Designing a Minibinder for a Mycobacteriales Oxidoreductase

The target is an NAD(P)-dependent oxidoreductase from Mycobacteriales, possibly just one domain of it. The binder has 71 residues.

Target sequence: MTFTRHSVSFLGLGDMGSVLARTAMNAGHPTLVWNRTAARTAALVEEGATAAADPAQALDADLIVVCLFDQASVHEVLDPVVHRLAGRRLVNLTTTSPNGARELARWAASHGAEYLDGGIMATPEMIATPQSAILYSGSATAFEEHRELLELWGATEFFGDDVKTGLRVAGV

Starting binder: MSEEEKRKLLRFLLKRERMLRNILKAMAENYADIEENSSPEAVARYLEIFFGHLPAYRATREQIRKLKAQM

Modelled complex:
Amino acid sequence: MTFTRHSVSFLGLGDMGSVLARTAMNAGHPTLVWNRTAARTAALVEEGATAAADPAQALDADLIVVCLFDQASVHEVLDPVVHRLAGRRLVNLTTTSPNGARELARWAASHGAEYLDGGIMATPEMIATPQSAILYSGSATAFEEHRELLELWGATEFFGDDVKTGLRVAGV
Amino acid sequence: MSEEEKRKLLRFLLKRERMLRNILKAMAENYADIEENSSPEAVARYLEIFFGHLPAYRATREQIRKLKAQM
Repeated sequence: MTFTRHSVSFLGLGDMGSVLARTAMNAGHPTLVWNRTAARTAALVEEGATAAADPAQALDADLIVVCLFDQASVHEVLDPVVHRLAGRRLVNLTTTSPNGARELARWAASHGAEYLDGGIMATPEMIATPQSAILYSGSATAFEEHRELLELWGATEFFGDDVKTGLRVAGV
Repeated sequence: MSEEEKRKLLRFLLKRERMLRNILKAMAENYADIEENSSPEAVARYLEIFFGHLPAYRATREQIRKLKAQM
């Protein structure tokens, strides 16, 4: 039997980003982590993750998870490296407005990336428990190919390819 | 528990309370879109999760109240 585990990177290691990364890593996914404050990667690296030296290196994964403070932070981190987005798959779990999520979807598409938007309906402590849910919209291909990984974090629902369907992310 | 430990716990509980409040608010605000665009089974699961967060929220608020009374 051939077991295939997609590599996954995490941009942003606040409380939520760290839990998501640890969960994926403990399930056997090759896990790459980046944070603006590089010291934040230390614990996950000791547990088996790979630290990305910069955001560009973090884009070299089958799925790229963005879990930053806000939409402005997403642009601050990724705009300098947009040339590396072609053919990549982004999952944005950063708190955004519905219009912000639509803007990010158009921005990702304009740079050749697939975009999946996720609204986390859980606290960090609830991740990987029956009380956790994450609601997705955007790229059906990214969702279906990575469903097994996405389901590690909680109940997983896909609401179609229209990112503007009104999903609002809990948080900030 | 030392006063430093109490302050750290209070900060954690206040953050948890805010997150749970925001989750409940977001799920309430999104309900119409979820109901209109999802299967009955998915809507039922959505509501199950929403109402599952209420005990956690109330417990967190009670923990904050108790801790503040000790400070």

The site combines a largely nonpolar stretch, target M121 to P124, with neighboring strands and loops and charged residues such as D15, E125 and E157. Two binder helices lie against it. Every structure and outcome here comes from prediction, not experiment. Each design is compared with the reference, the best design so far, which at first is the starting binder.

Design 1. The mutations are R to L at position 16 and A to F at position 56. Binder R16 forms a salt bridge with target E125, and A56 grazes target M126. The design scores far below the reference. It has no reliable modelled pose, so its contacts are unknown; the lost charge, the added bulk or both may be responsible.

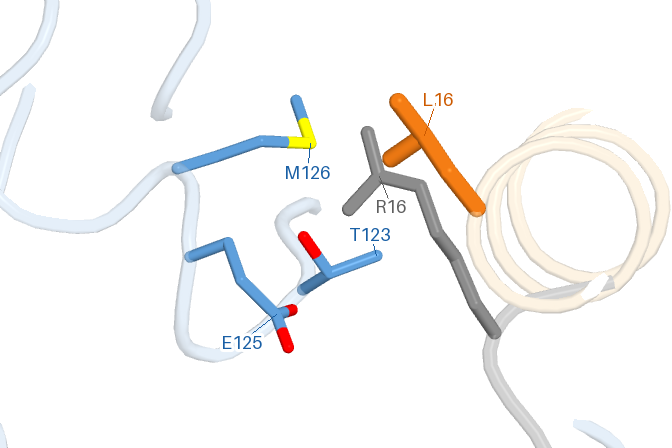
R to L at position 16 near target T123, E125 and M126, with the old side chain gray, the new one orange and target residues blue. Each close-up shows one of several predicted models, with close polar atoms joined by dashes; the text goes by what most predictions agree on, which may be fewer bonds.

Design 2. K to N at position 15 accompanies R to A at position 45. The old residues form salt bridges with target D15 and E157, respectively. Computed binding goes down. Binder N15 makes no lasting contact, while A45 only packs against E157. Neutral side chains cannot pair with these acids, which probably explains the decline.

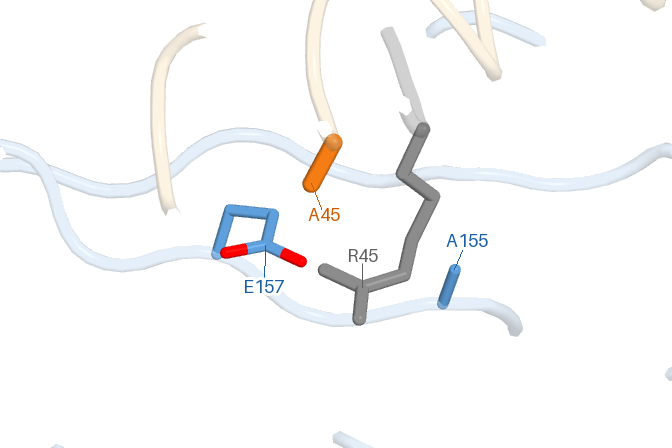
R to A at position 45, with target A155 and E157.

Design 3. This design changes M to F at position 19 and N to R at position 30. Binder M19 rests on target T123 and P124; N30 lies against target L167 and R168 and hydrogen bonds to the R168 backbone. The pair is predicted to impair binding severely. No dependable pose emerges. An arginine beside target R168 could be repelled, but neither mutation can be judged separately.

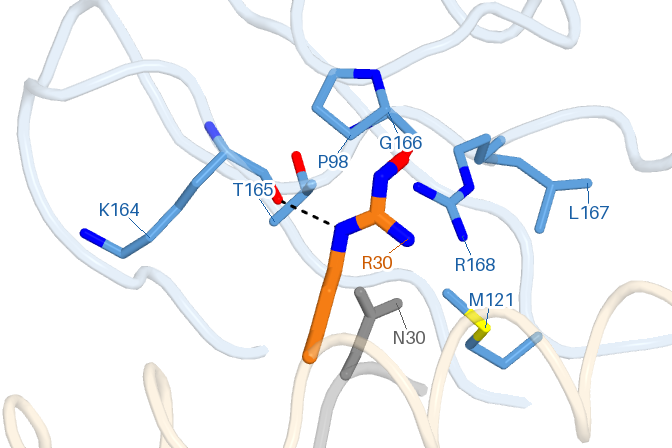
N to R at position 30, with target P98, G166, L167 and R168.

Design 4. The mutations are I to T at position 23, which packs against target M121 and A122, and N to K at position 37, which has no stable contact. Computed binding falls steeply, and the binder's placement becomes uncertain. Threonine is smaller and more polar than isoleucine and may cover this nonpolar patch poorly, though the lysine could also contribute.

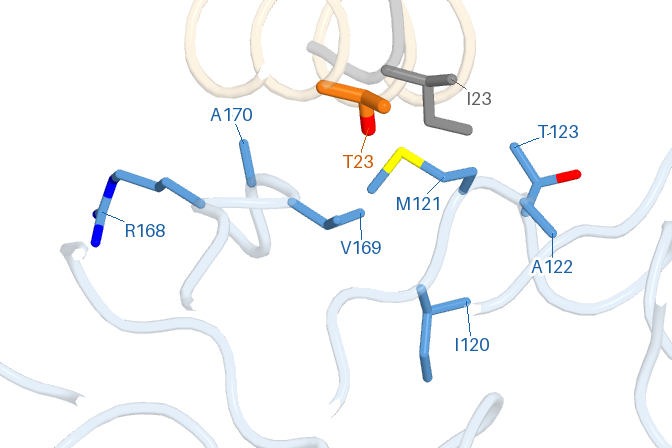
I to T at position 23, with target M121, A122 and V169.

Design 5. R to Y at position 16 is paired with A to W at position 56, replacing the partner of target E125 and the light contact with target M126. The result scores far below the reference, without a trustworthy pose. As in design 1, charge loss and added bulk cannot be disentangled.

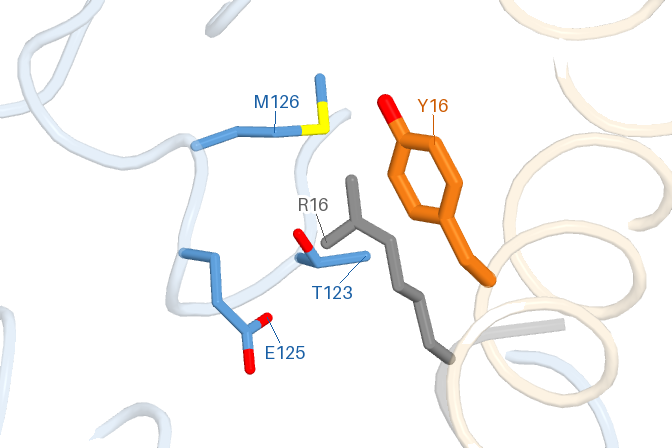
R to Y at position 16, with target T123, E125 and M126.

Design 6. R to Y at position 16, opposite target E125, now comes with I to K at position 34, which packs against target F159. These mutations are predicted to destabilize the complex greatly, and the pose is unresolved. All three designs lacking binder R16 fare badly, suggesting that its salt bridge matters, although each carries a second mutation.

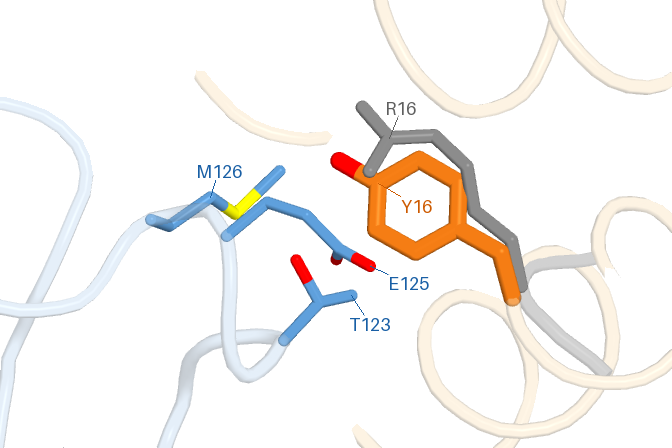
R to Y at position 16, laid onto the reference pose, with target T123, E125 and M126.

Design 7. The mutations are N to E at position 30 and H to Y at position 53. Binder N30 hydrogen bonds to the backbone of target R168; H53 does the same with target M121 and also touches M126. Computed binding drops sharply, leaving no credible pose. Both backbone bonds may depend on side chains of a particular length and hydrogen-bonding pattern.

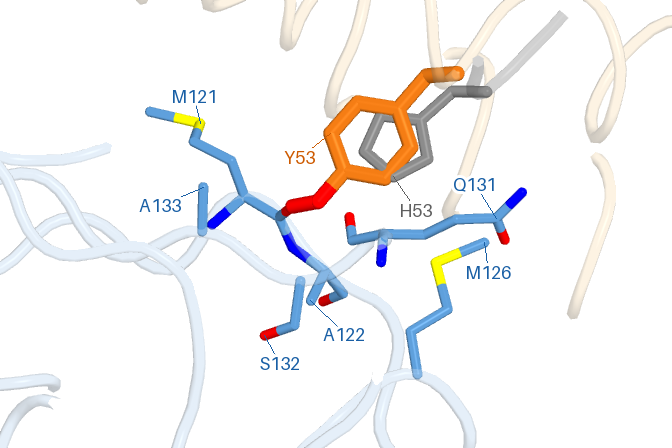
H to Y at position 53, with target M121, A122 and M126.

Design 8. E to R at position 29 is combined with I to T at position 34. The glutamate brushes target R168, and the isoleucine lies on target F159. The design scores far below the reference and cannot be placed with confidence. Repulsion from R168 or poorer nonpolar packing on F159 could account for this.

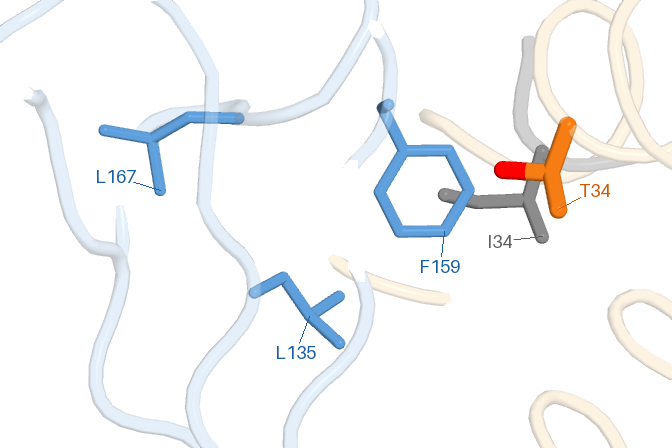
I to T at position 34, with target L135, F159 and L167.

Design 9. The mutations are M to W at position 19, on target T123 and P124, and A to Q at position 42, which only skims target E157. They are predicted to improve binding greatly, and both enter the new reference. Binder W19 keeps the methionine's contacts, reaches target M16 and V172, and hydrogen bonds to the A122 backbone. Binder Q42 bonds to the target F158 backbone and packs against F159. Elsewhere, binder N30 now bonds to the target G166 backbone, N30 and D33 meet target P98, and binder S38 leaves F159. Both new side chains add packing and a hydrogen bond, so either may drive the gain.

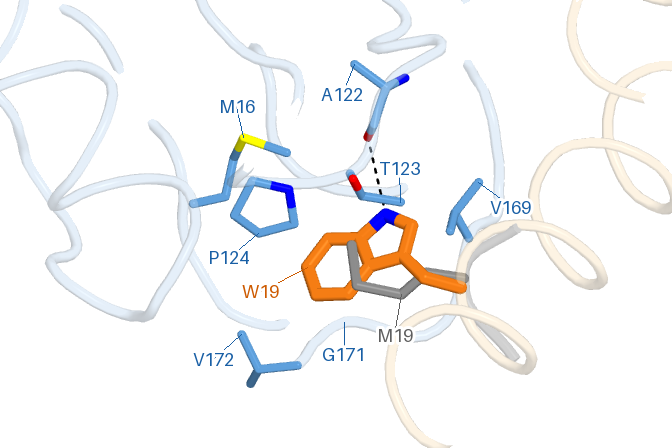
M to W at position 19, with target M16, A122, T123, P124 and V172.

Design 10. K to E at position 15 replaces the partner of target D15, and N to R at position 30 replaces the residue touching target P98 and G166. Computed binding goes down by a wide margin. Binder E15 has no lasting contact, R30 retains only P98, and W19 loses its hydrogen bond. Facing D15 with another acid is probably unfavorable, as is giving up the G166 bond.

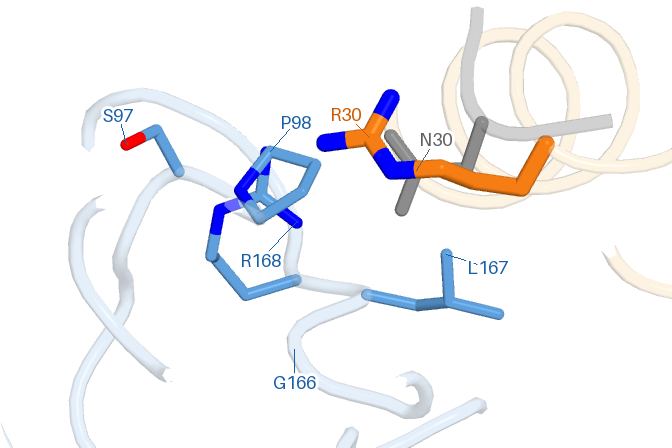
N to R at position 30, with target P98, G166 and R168.

Design 11. The mutations are D to G at position 33 and R to M at position 45. Binder D33 touches target P98 and pairs with R102, while binder R45 pairs with target E157. The changes are predicted to destabilize the complex strongly. Glycine makes no stable contact, and methionine packs against E157 without a salt bridge. Together with design 2, this suggests that packing alone is insufficient at position 45, though the R102 bridge is also gone.

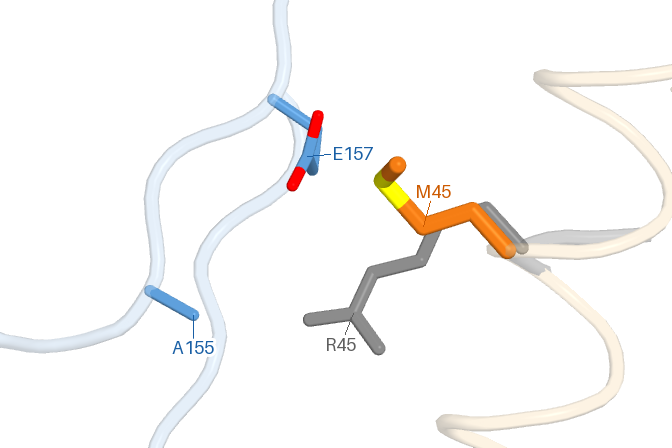
R to M at position 45, with target A155 and E157.

Design 12. K to R at position 15, the partner of target D15, comes with N to G at position 22, which rests on target V169. The design scores above the reference and replaces it, carrying both mutations forward. Binder R15 keeps the salt bridge and adds packing against D15, whereas G22 scarcely reaches V169 and binder D33 leaves target P98. Arginine's broad charged group may suit the aspartate better, but the glycine's share is unknown.

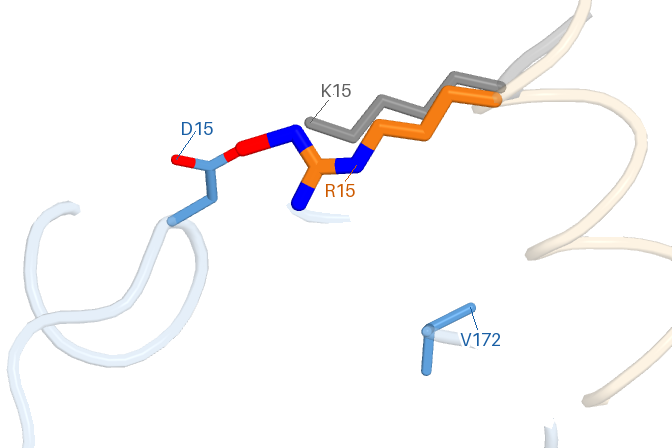
K to R at position 15, with target D15 and V172.

Design 13. The mutations are A to S at position 26, against target L167, and E to R at position 41, which has no persistent contact. Computed binding is essentially unchanged, so the reference stays. Binder S26 keeps L167, adds target R168 and hydrogen bonds to its backbone, while R41 remains unengaged. The extra contacts bring no evident benefit, perhaps because burying a hydroxyl has its own cost.

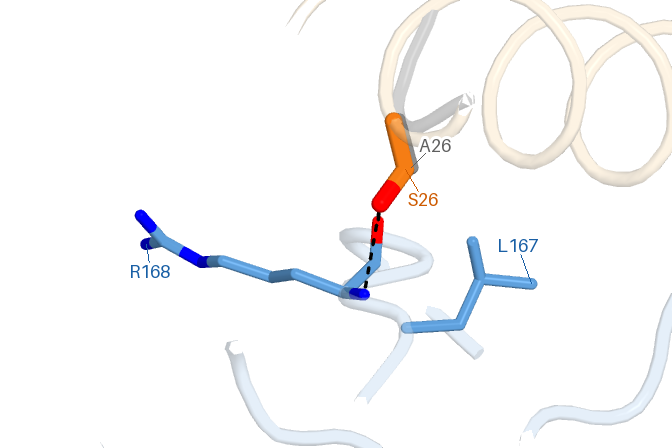
A to S at position 26, with target L167 and R168.

Design 14. F to L at position 12 is joined by N to L at position 37. Binder F12 packs against target E125, and N37 now has a backbone hydrogen bond with target K164. This design is predicted to impair binding severely. Neither leucine holds a contact, and binder I23 loses target V169. Leucine may lack the ring's reach at position 12 and the polar character that suits position 37.

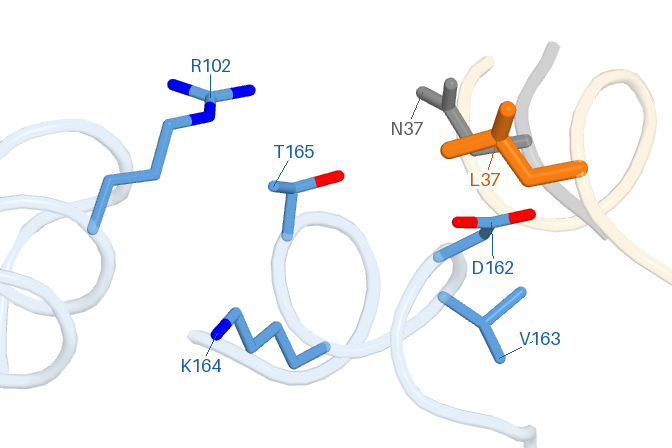
N to L at position 37, with target R102, D162 and K164.

Design 15. The mutations are L to Y at position 9 and R to K at position 61; neither old residue contacts the target consistently. The design scores about level with the reference, which is retained. The new residues also stay off the target, consistent with the lack of change, although binder Q42 loses its bond to target F158.

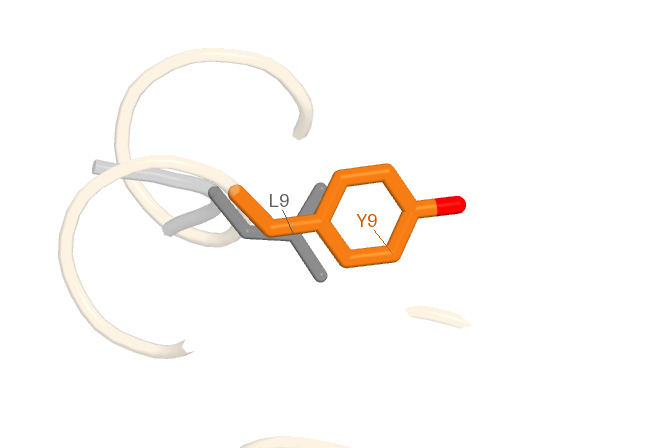
L to Y at position 9, with no target residue close enough to draw.

The best design overall is design 12. It carries R15, W19, G22 and Q42, has a confidently modelled interface and scores far above the starting binder.

Final binder: MSEEEKRKLLRFLLRRERWLRGILKAMAENYADIEENSSPEQVARYLEIFFGHLPAYRATREQIRKLKAQM

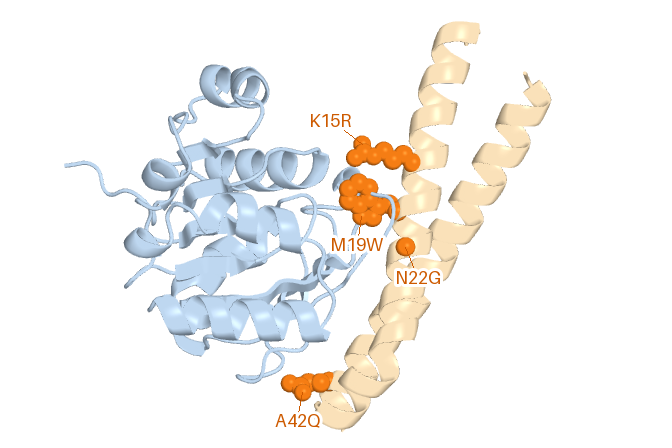
The final complex, with the target pale blue, the binder pale orange and the side chains that differ from the start as orange spheres.

Because the mutations come in pairs, individual preferences remain inferences. The predictions favor a nonpolar center, with binder W19, L20, I23 and M27 covering target M121 to P124, and Y46 and I49 on target L135 and A133. Around it they favor complementary charges: arginines at binder positions 15, 16 and 45 for target D15, E125 and E157, and aspartate at 33 for target R102. Binder N30, N37, Q42 and H53 supply polar residues for backbone hydrogen bonds, and F12 supplies a ring against target E125. The predictions argue against neutralizing or reversing those charges, putting charged residues at 30, using polar residues at 23 or 34, and placing large rings at 56.